Student: The target is the YokE-like PH domain-containing protein from Bacillaceae: MNRKITLQQDENVLSSLTGLFESFDGMQNVYFGDLFLTNKRIFVVSNKLINVKVSLWFEGEKVGNVGHSKLIVGEHRITVRWTYKGNLHHFMKTFQQLNVNA

The starting minibinder is: SLEEEIGFARWLAENYDDISAFLAEKEREIARAPVSDRKRRAVQRNIREELLILFTGRAIDRAANQ

The two are predicted to dock like this:
């Protein structure tokens, strides 16, 4: 049983946030945890009692942002409501610069 | 680590009122939403559980700052 997701070859973590996020993919949810931005995906980790790990891969998906706090990857929408660790502006700028679908 | 737990607890204490107000508003929003009762209860449970997790972090902060 893997307790974390292994990075792929040629995959690097470019930025990360810890904080309170609001997500919507047909159900509105709020969670405290981590977002890891890599060159290939947004990797979501819940830091509390539920050990949830979800990969939102960019390949084949519509990817974009709304303002300085909302991410769109396919049908997933993540809004950063509060940050505890990390730099939101750097995270969002890196996400914007990266997200031309190859 | 203890330093991460202290930092989290302090951050939570500084933001608790605002986060609580946000979650209360989200609960009011879902109460009005045109969704099934099953979905409404699931979202309300998520909001209440997240409050509990955050409140537990605040209890740790008080202990660590003594």
């Amino acid at each position: 049983m893997n307790r974390k997701i292994t990075l792929q070859q040629d995959e690097n973590v470019l930025s990360s946030l810890t904080g309170l996020f609001e997500s919507f993919d047909g159900m509105q949810n709020v969670y405290f945890g981590d977002l890891f931005l890599t060159n290939k995906r947004i990797f979501v980790v819940s830091n509390k009692l539920i050990n949830v790990k979800v990969s939102l891969w960019f390949e084949g998906e519509k990817v974009g942002n709304v303002g300085h706090s909302k991410l769109i990857v396919g049908e997933h929408r993540i809004t950063v409501r509060w940050t505890y660790k990390g730099n939101l502006h750097h995270f969002m700028k890196t996400f914007q610069q990266l997200n031309v679908n190859a | 680590s203890l330093e991460e737990e202290i930092g989290f607890a302090r951050w939570l204490a500084e933001n608790y009122d605002d986060i609580s107000a946000f979650l209360a508003e989200k609960e009011r929003e879902i109460a009005r939403a045109p969704v099934s009762d099953r979905k409404r209860r699931a979202v309300q449970r998520n909001i209440r559980e997240e409050l509990l997790i955050l409140f537990t972090g605040r209890a740790i902060d008080r202990a660590a700052n003594q």

All structures and binding effects here are computed rather than measured, so they may be mistaken.

Is the binder mutation D18K good or bad for binding?

Tutor: Good, by prediction. In helix 1, D18 only grazes the target's W82, whereas lysine rests against it, perhaps because its longer hydrocarbon stem reaches the ring. Other contacts shift too: the binder's L12 and I19 now meet target F32, while its N15 leaves W82. This mutant becomes the running best.

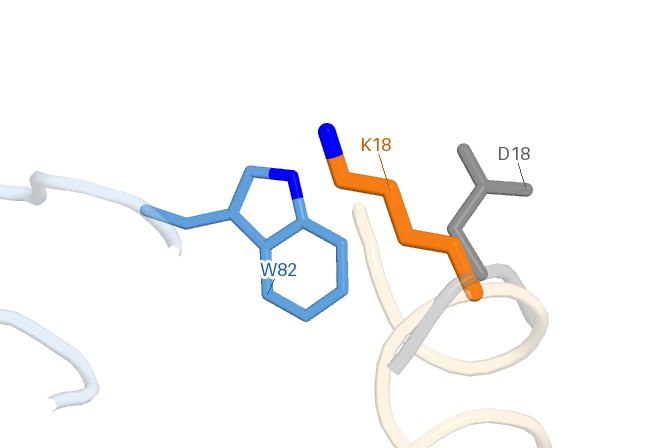
D18K beside target W82, with the old side chain in gray, the new one in orange and the target's residues in blue. Only one of the repeated predictions is pictured each time, with dashes for its possible hydrogen bonds; some don't hold up in repeat predictions, and the text doesn't count them.

Student: Does F22I undermine what the running best already does well?

Tutor: Yes, it is predicted to undermine binding severely. The binder's F22, in helix 1, nestles among target L20, E22, V30, R81 and W82. With isoleucine, no reliable bound arrangement emerges. A shorter, branched side chain probably cannot cover that broad patch.

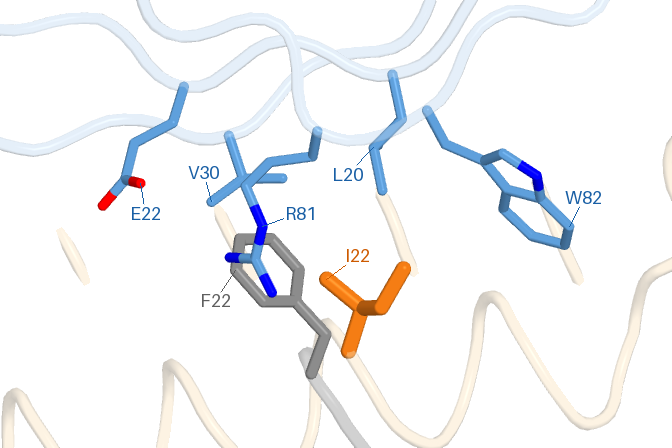
F22I with target L20, E22, V30, R81 and W82.

Student: Can I order F8E without worrying about losing binding?

Tutor: No, predicted binding drops. F8 in helix 1 lies against target F32 and Y84, and its backbone hydrogen-bonds to Y84. Glutamate still touches both rings and adds a salt bridge to target R3, but the hydrogen bond goes. The charge pair seems a poor trade for a ring among aromatic neighbours.

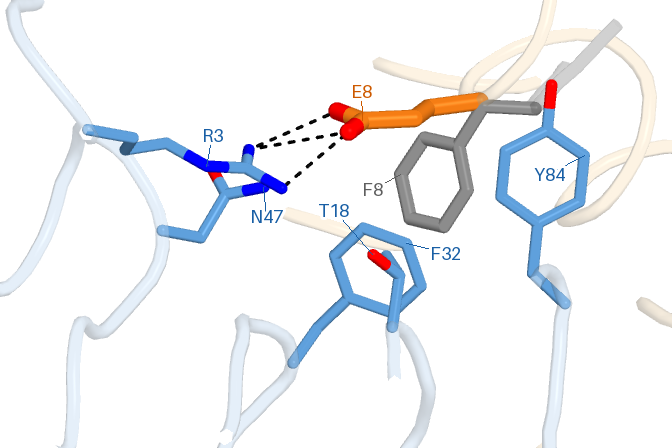
F8E with target R3, T18, F32, N47 and Y84.

Student: How does the combination of G7M, F22M and I53L look for binding?

Tutor: Very poor; modelled binding deteriorates sharply. Beforehand, G7 in helix 1 skims target Y84, F22 fills its patch by target W82, and I53 in helix 2 leans on target F32. The mutant cannot be placed with confidence. Losing the F22 ring is a plausible cause, but the mutations arrive together, so none can be singled out.

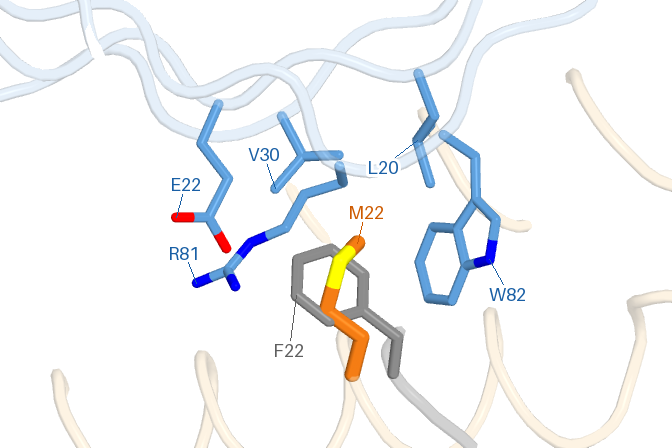
F22M with target L20, E22, V30, R81 and W82.

Student: Should F22Y be avoided?

Tutor: Yes, binding is expected to drop. Tyrosine keeps phenylalanine's partners and adds a hydrogen bond to target E22, but the binder's L23 loses touch with target V30. The setback is milder than with isoleucine, suggesting that the ring matters and the extra hydroxyl disturbs its fit.

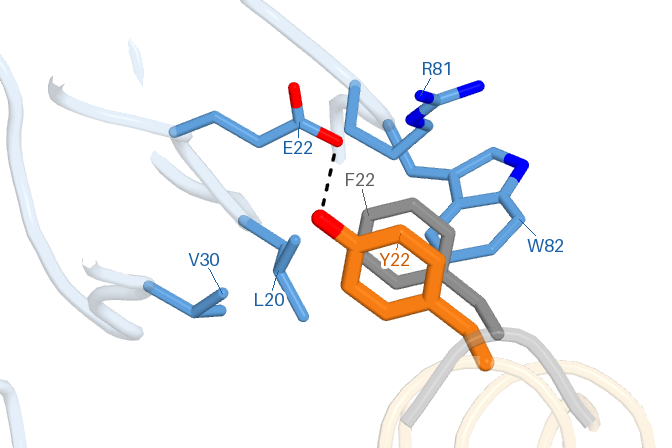
F22Y with target L20, E22, V30, R81 and W82.

Student: Does the E5A mutant outperform the running best at binding?

Tutor: No, it is predicted to underperform by a wide margin. E5 in helix 1 has no consistent contact with the target, yet the alanine mutant yields no convincing complex. The contacts don't explain this.

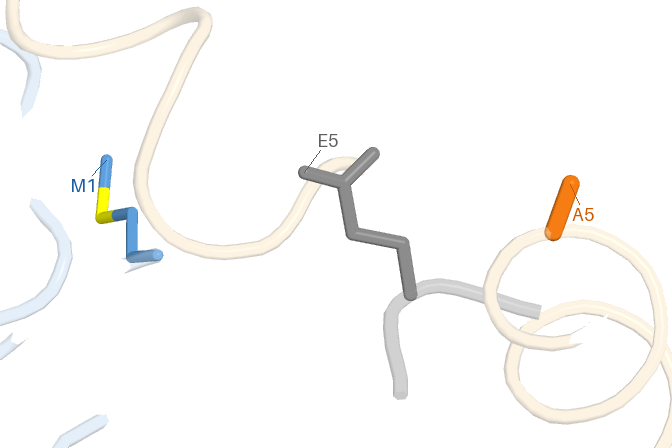
E5A, overlaid on the earlier design's pose, with target M1.

Student: Good or bad for binding: E29M?

Tutor: Neither, as modelled. The binder's E29, in helix 1, just brushes target Q28, and methionine finds no lasting partner. A hydrogen bond from binder N46 to target K48 disappears at no evident cost. The running best stays as it is.

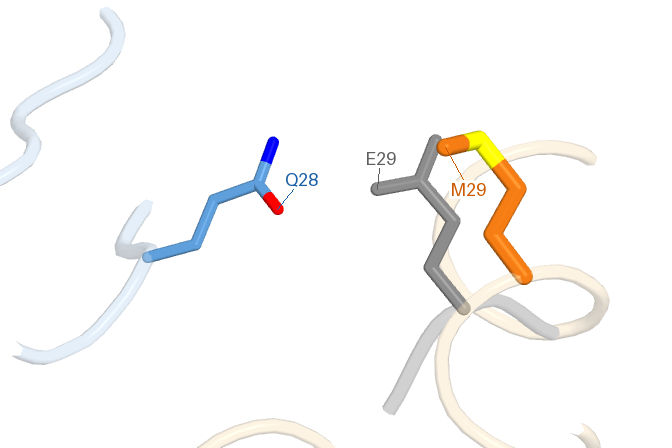
E29M with target Q28.

Student: Does L12Y undermine the running best's hold on the target?

Tutor: Yes, drastically, according to the prediction. L12 in helix 1 sits against target F32, and with tyrosine the binder has no clear docking position. There may be too little room for a larger, polar-tipped side chain.

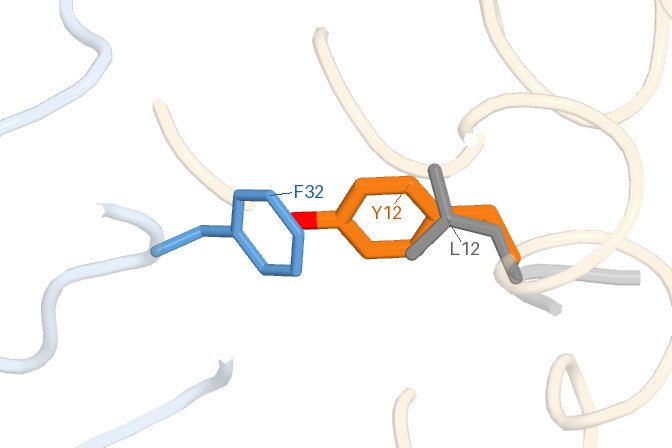
L12Y with target F32.

Student: Can I order W11V without risking binding?

Tutor: No, computed binding falls steeply. W11 in helix 1 spreads across target G19, F32, W82, T83 and Y84. The valine mutant has no dependable placement, probably because so small a side chain cannot span that surface.

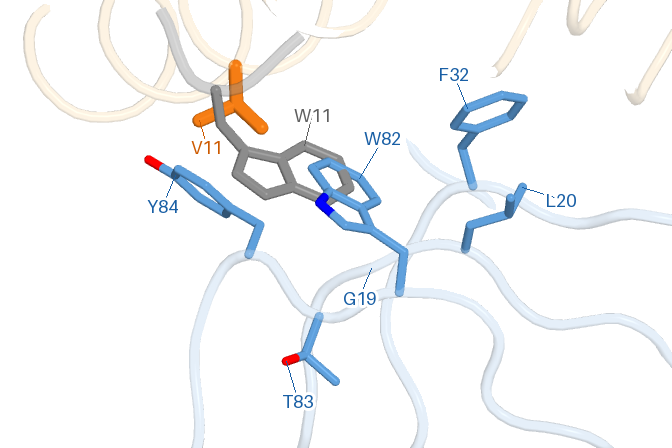
W11V with target G19, L20, F32, W82, T83 and Y84.

Student: How does L12W look for binding?

Tutor: Very poor; predicted binding deteriorates greatly. In place of leucine's contact with target F32, there is again no trustworthy complex. Tryptophan fares like tyrosine, which points to bulk, more than the hydroxyl, as the likely problem.

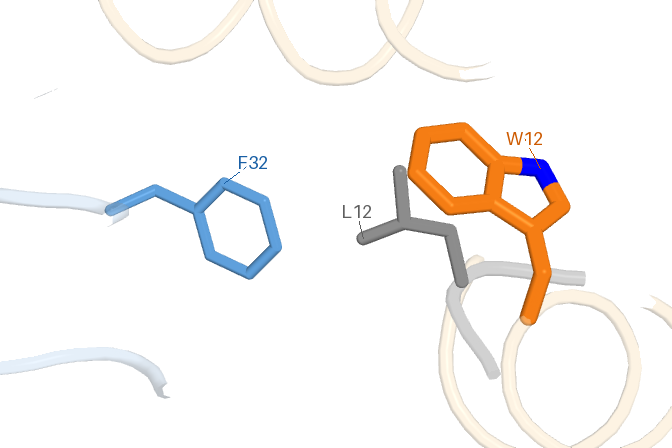
L12W with target F32.

Student: Should W11F be avoided?

Tutor: Yes, modelled binding drops, though less than with valine. Phenylalanine keeps target T83 and Y84 but no longer reaches G19, F32 or W82, and the binder's K18 also comes away from W82. A single ring apparently does only part of tryptophan's job.

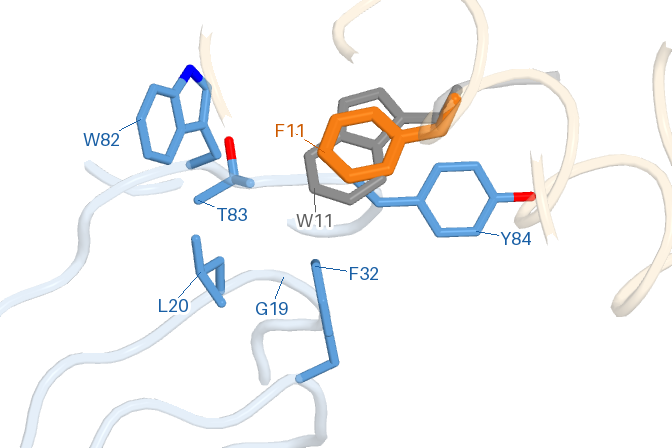
W11F with target G19, L20, F32, W82, T83 and Y84.

Student: Does the E50T mutant outperform the running best?

Tutor: Yes, it is predicted to bind better. E50 in helix 2 touches target V30, Y31 and F32, hydrogen-bonds to the F32 backbone and forms a salt bridge with target K48. Threonine stays against F32 and bonds to the V30 backbone instead. Target K48 loses both the salt bridge and its hydrogen bond from binder N46. A small, neutral side chain may suit this strand because it satisfies the backbone without pulling a charge out of water. E50T joins D18K in the running best.

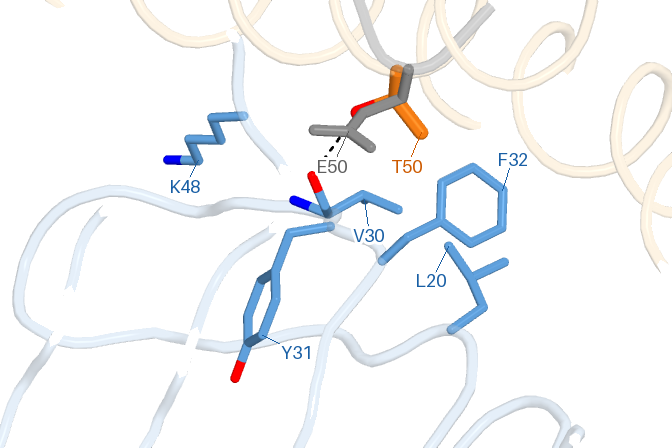
E50T with target L20, V30, Y31, F32 and K48.

Student: Is G7W good or bad for binding?

Tutor: Very bad, by prediction. Tryptophan, like glycine, makes only glancing contact with target Y84. Meanwhile the binder's W11, K18 and E49 lose target G19, W82 and L49, respectively, and its K26 comes near the likewise positive target R81. The bulk seems to shift the interface while adding little of its own.

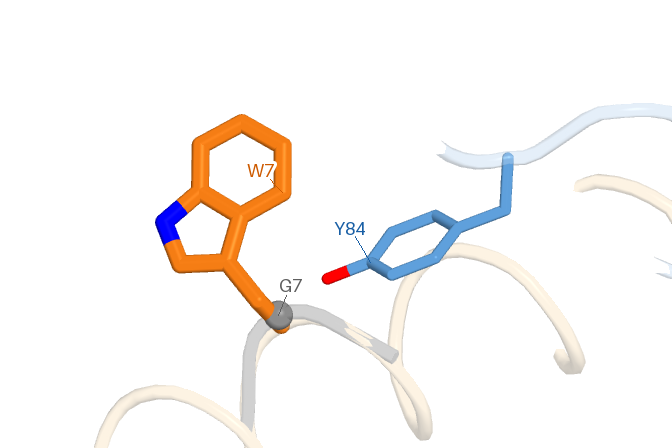
G7W with target Y84.

Student: Do G7A, K18D and A24D together undermine what the running best does well?

Tutor: No, they build on it, and predicted binding improves. All lie in helix 1. A7 still only skims target Y84, the restored D18 returns to grazing target W82, and position 24 has no stable target contact before or after. The binder's L54 gains target F32, while its W11, F22 and I53 lose target G19, V30 and N47, respectively.

These contacts don't readily explain the gain. Alanine may steady the helix better than glycine, but no single mutation can take the credit. Lysine at 18 is evidently dispensable in this combination, which becomes the running best.

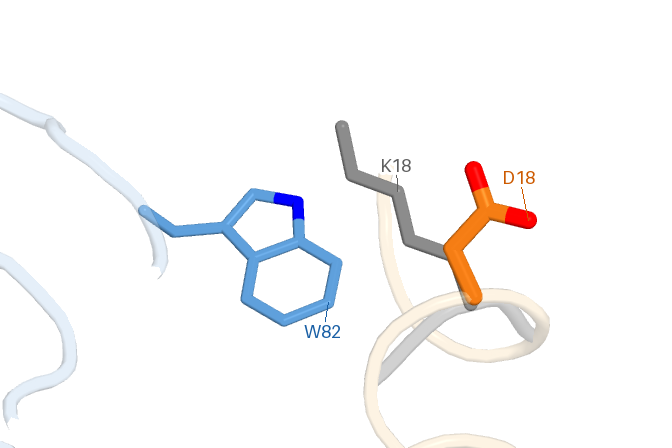
K18D with target W82.

Student: Can I order A42L without worrying about losing binding?

Tutor: Yes, binding is expected to hold steady. A42 in helix 2 hardly reaches M27 in a target loop. Leucine settles against it, and the binder's I53 regains target N47. The extra contact brings no clear benefit, so A42L is not carried forward.

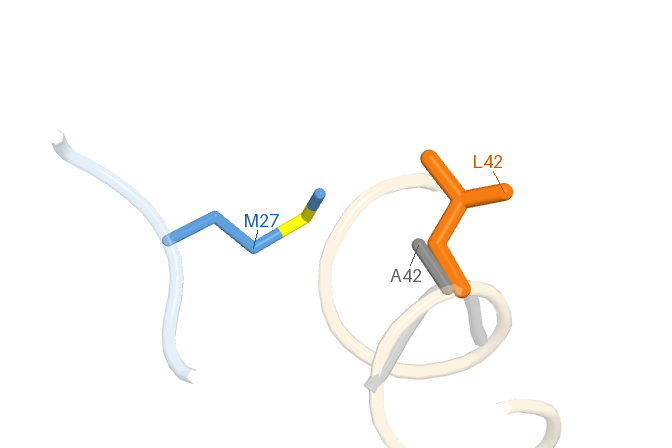
A42L with target M27.

Student: How does K26Y look for binding?

Tutor: Very poor; computed binding deteriorates sharply. K26 in helix 1 forms a salt bridge with target E22, despite lying near target R81. Tyrosine trades that for packing against target E22, Q28 and V30. Although some contacts appear elsewhere, the binder's L12 and I19 both lose target F32, and its K39 loses a hydrogen bond to the target's G26 backbone. The salt bridge may help hold the binder in register.

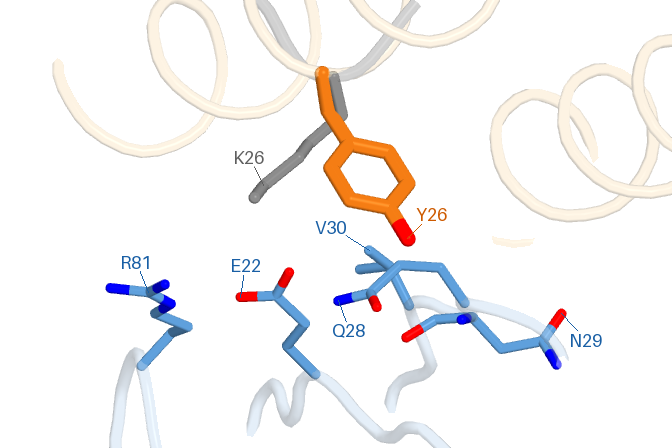
K26Y with target E22, Q28, N29, V30 and R81.

Student: Which design is best overall?

Tutor: The one carrying G7A, A24D and E50T, with position 18 back at its original aspartate. It is predicted to bind far better than the start, with a confidently modelled interface. Its sequence is: SLEEEIAFARWLAENYDDISAFLDEKEREIARAPVSDRKRRAVQRNIRETLLILFTGRAIDRAANQ

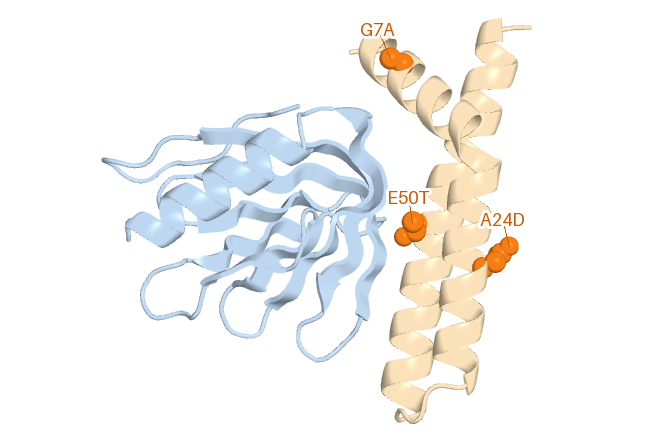
The whole final complex, with the target in pale blue, the binder in pale orange and side chains that differ from the start as orange spheres.

Student: What does this target want from a binder?

Tutor: The predictions favor close hydrophobic cover of its strands, especially target F32, W82 and Y84. On binder helix 1, that means phenylalanine at 8 and 22, tryptophan at 11 and leucine at 12, supported by I19 and L23, with lysine at 26 paired to target E22.

On helix 2, they favor a small, neutral hydrogen-bonding side chain at 50, where threonine joins N46 in bonding to the target's V30 backbone. The binder's I53 and L54 also meet target F32, and its K39 and V43 meet target M27, though no mutant tests these individually.

The predictions argue against smaller side chains at binder positions 11 and 22, tyrosine at 22 or 26, glutamate at 8, and large rings at 7 or 12. They also favor keeping E5, despite its lack of steady contact. Positions 29 and 42 tolerate the mutations tried, while a new hydrogen bond or salt bridge is no guarantee of better predicted binding when it means replacing a well-fitted ring.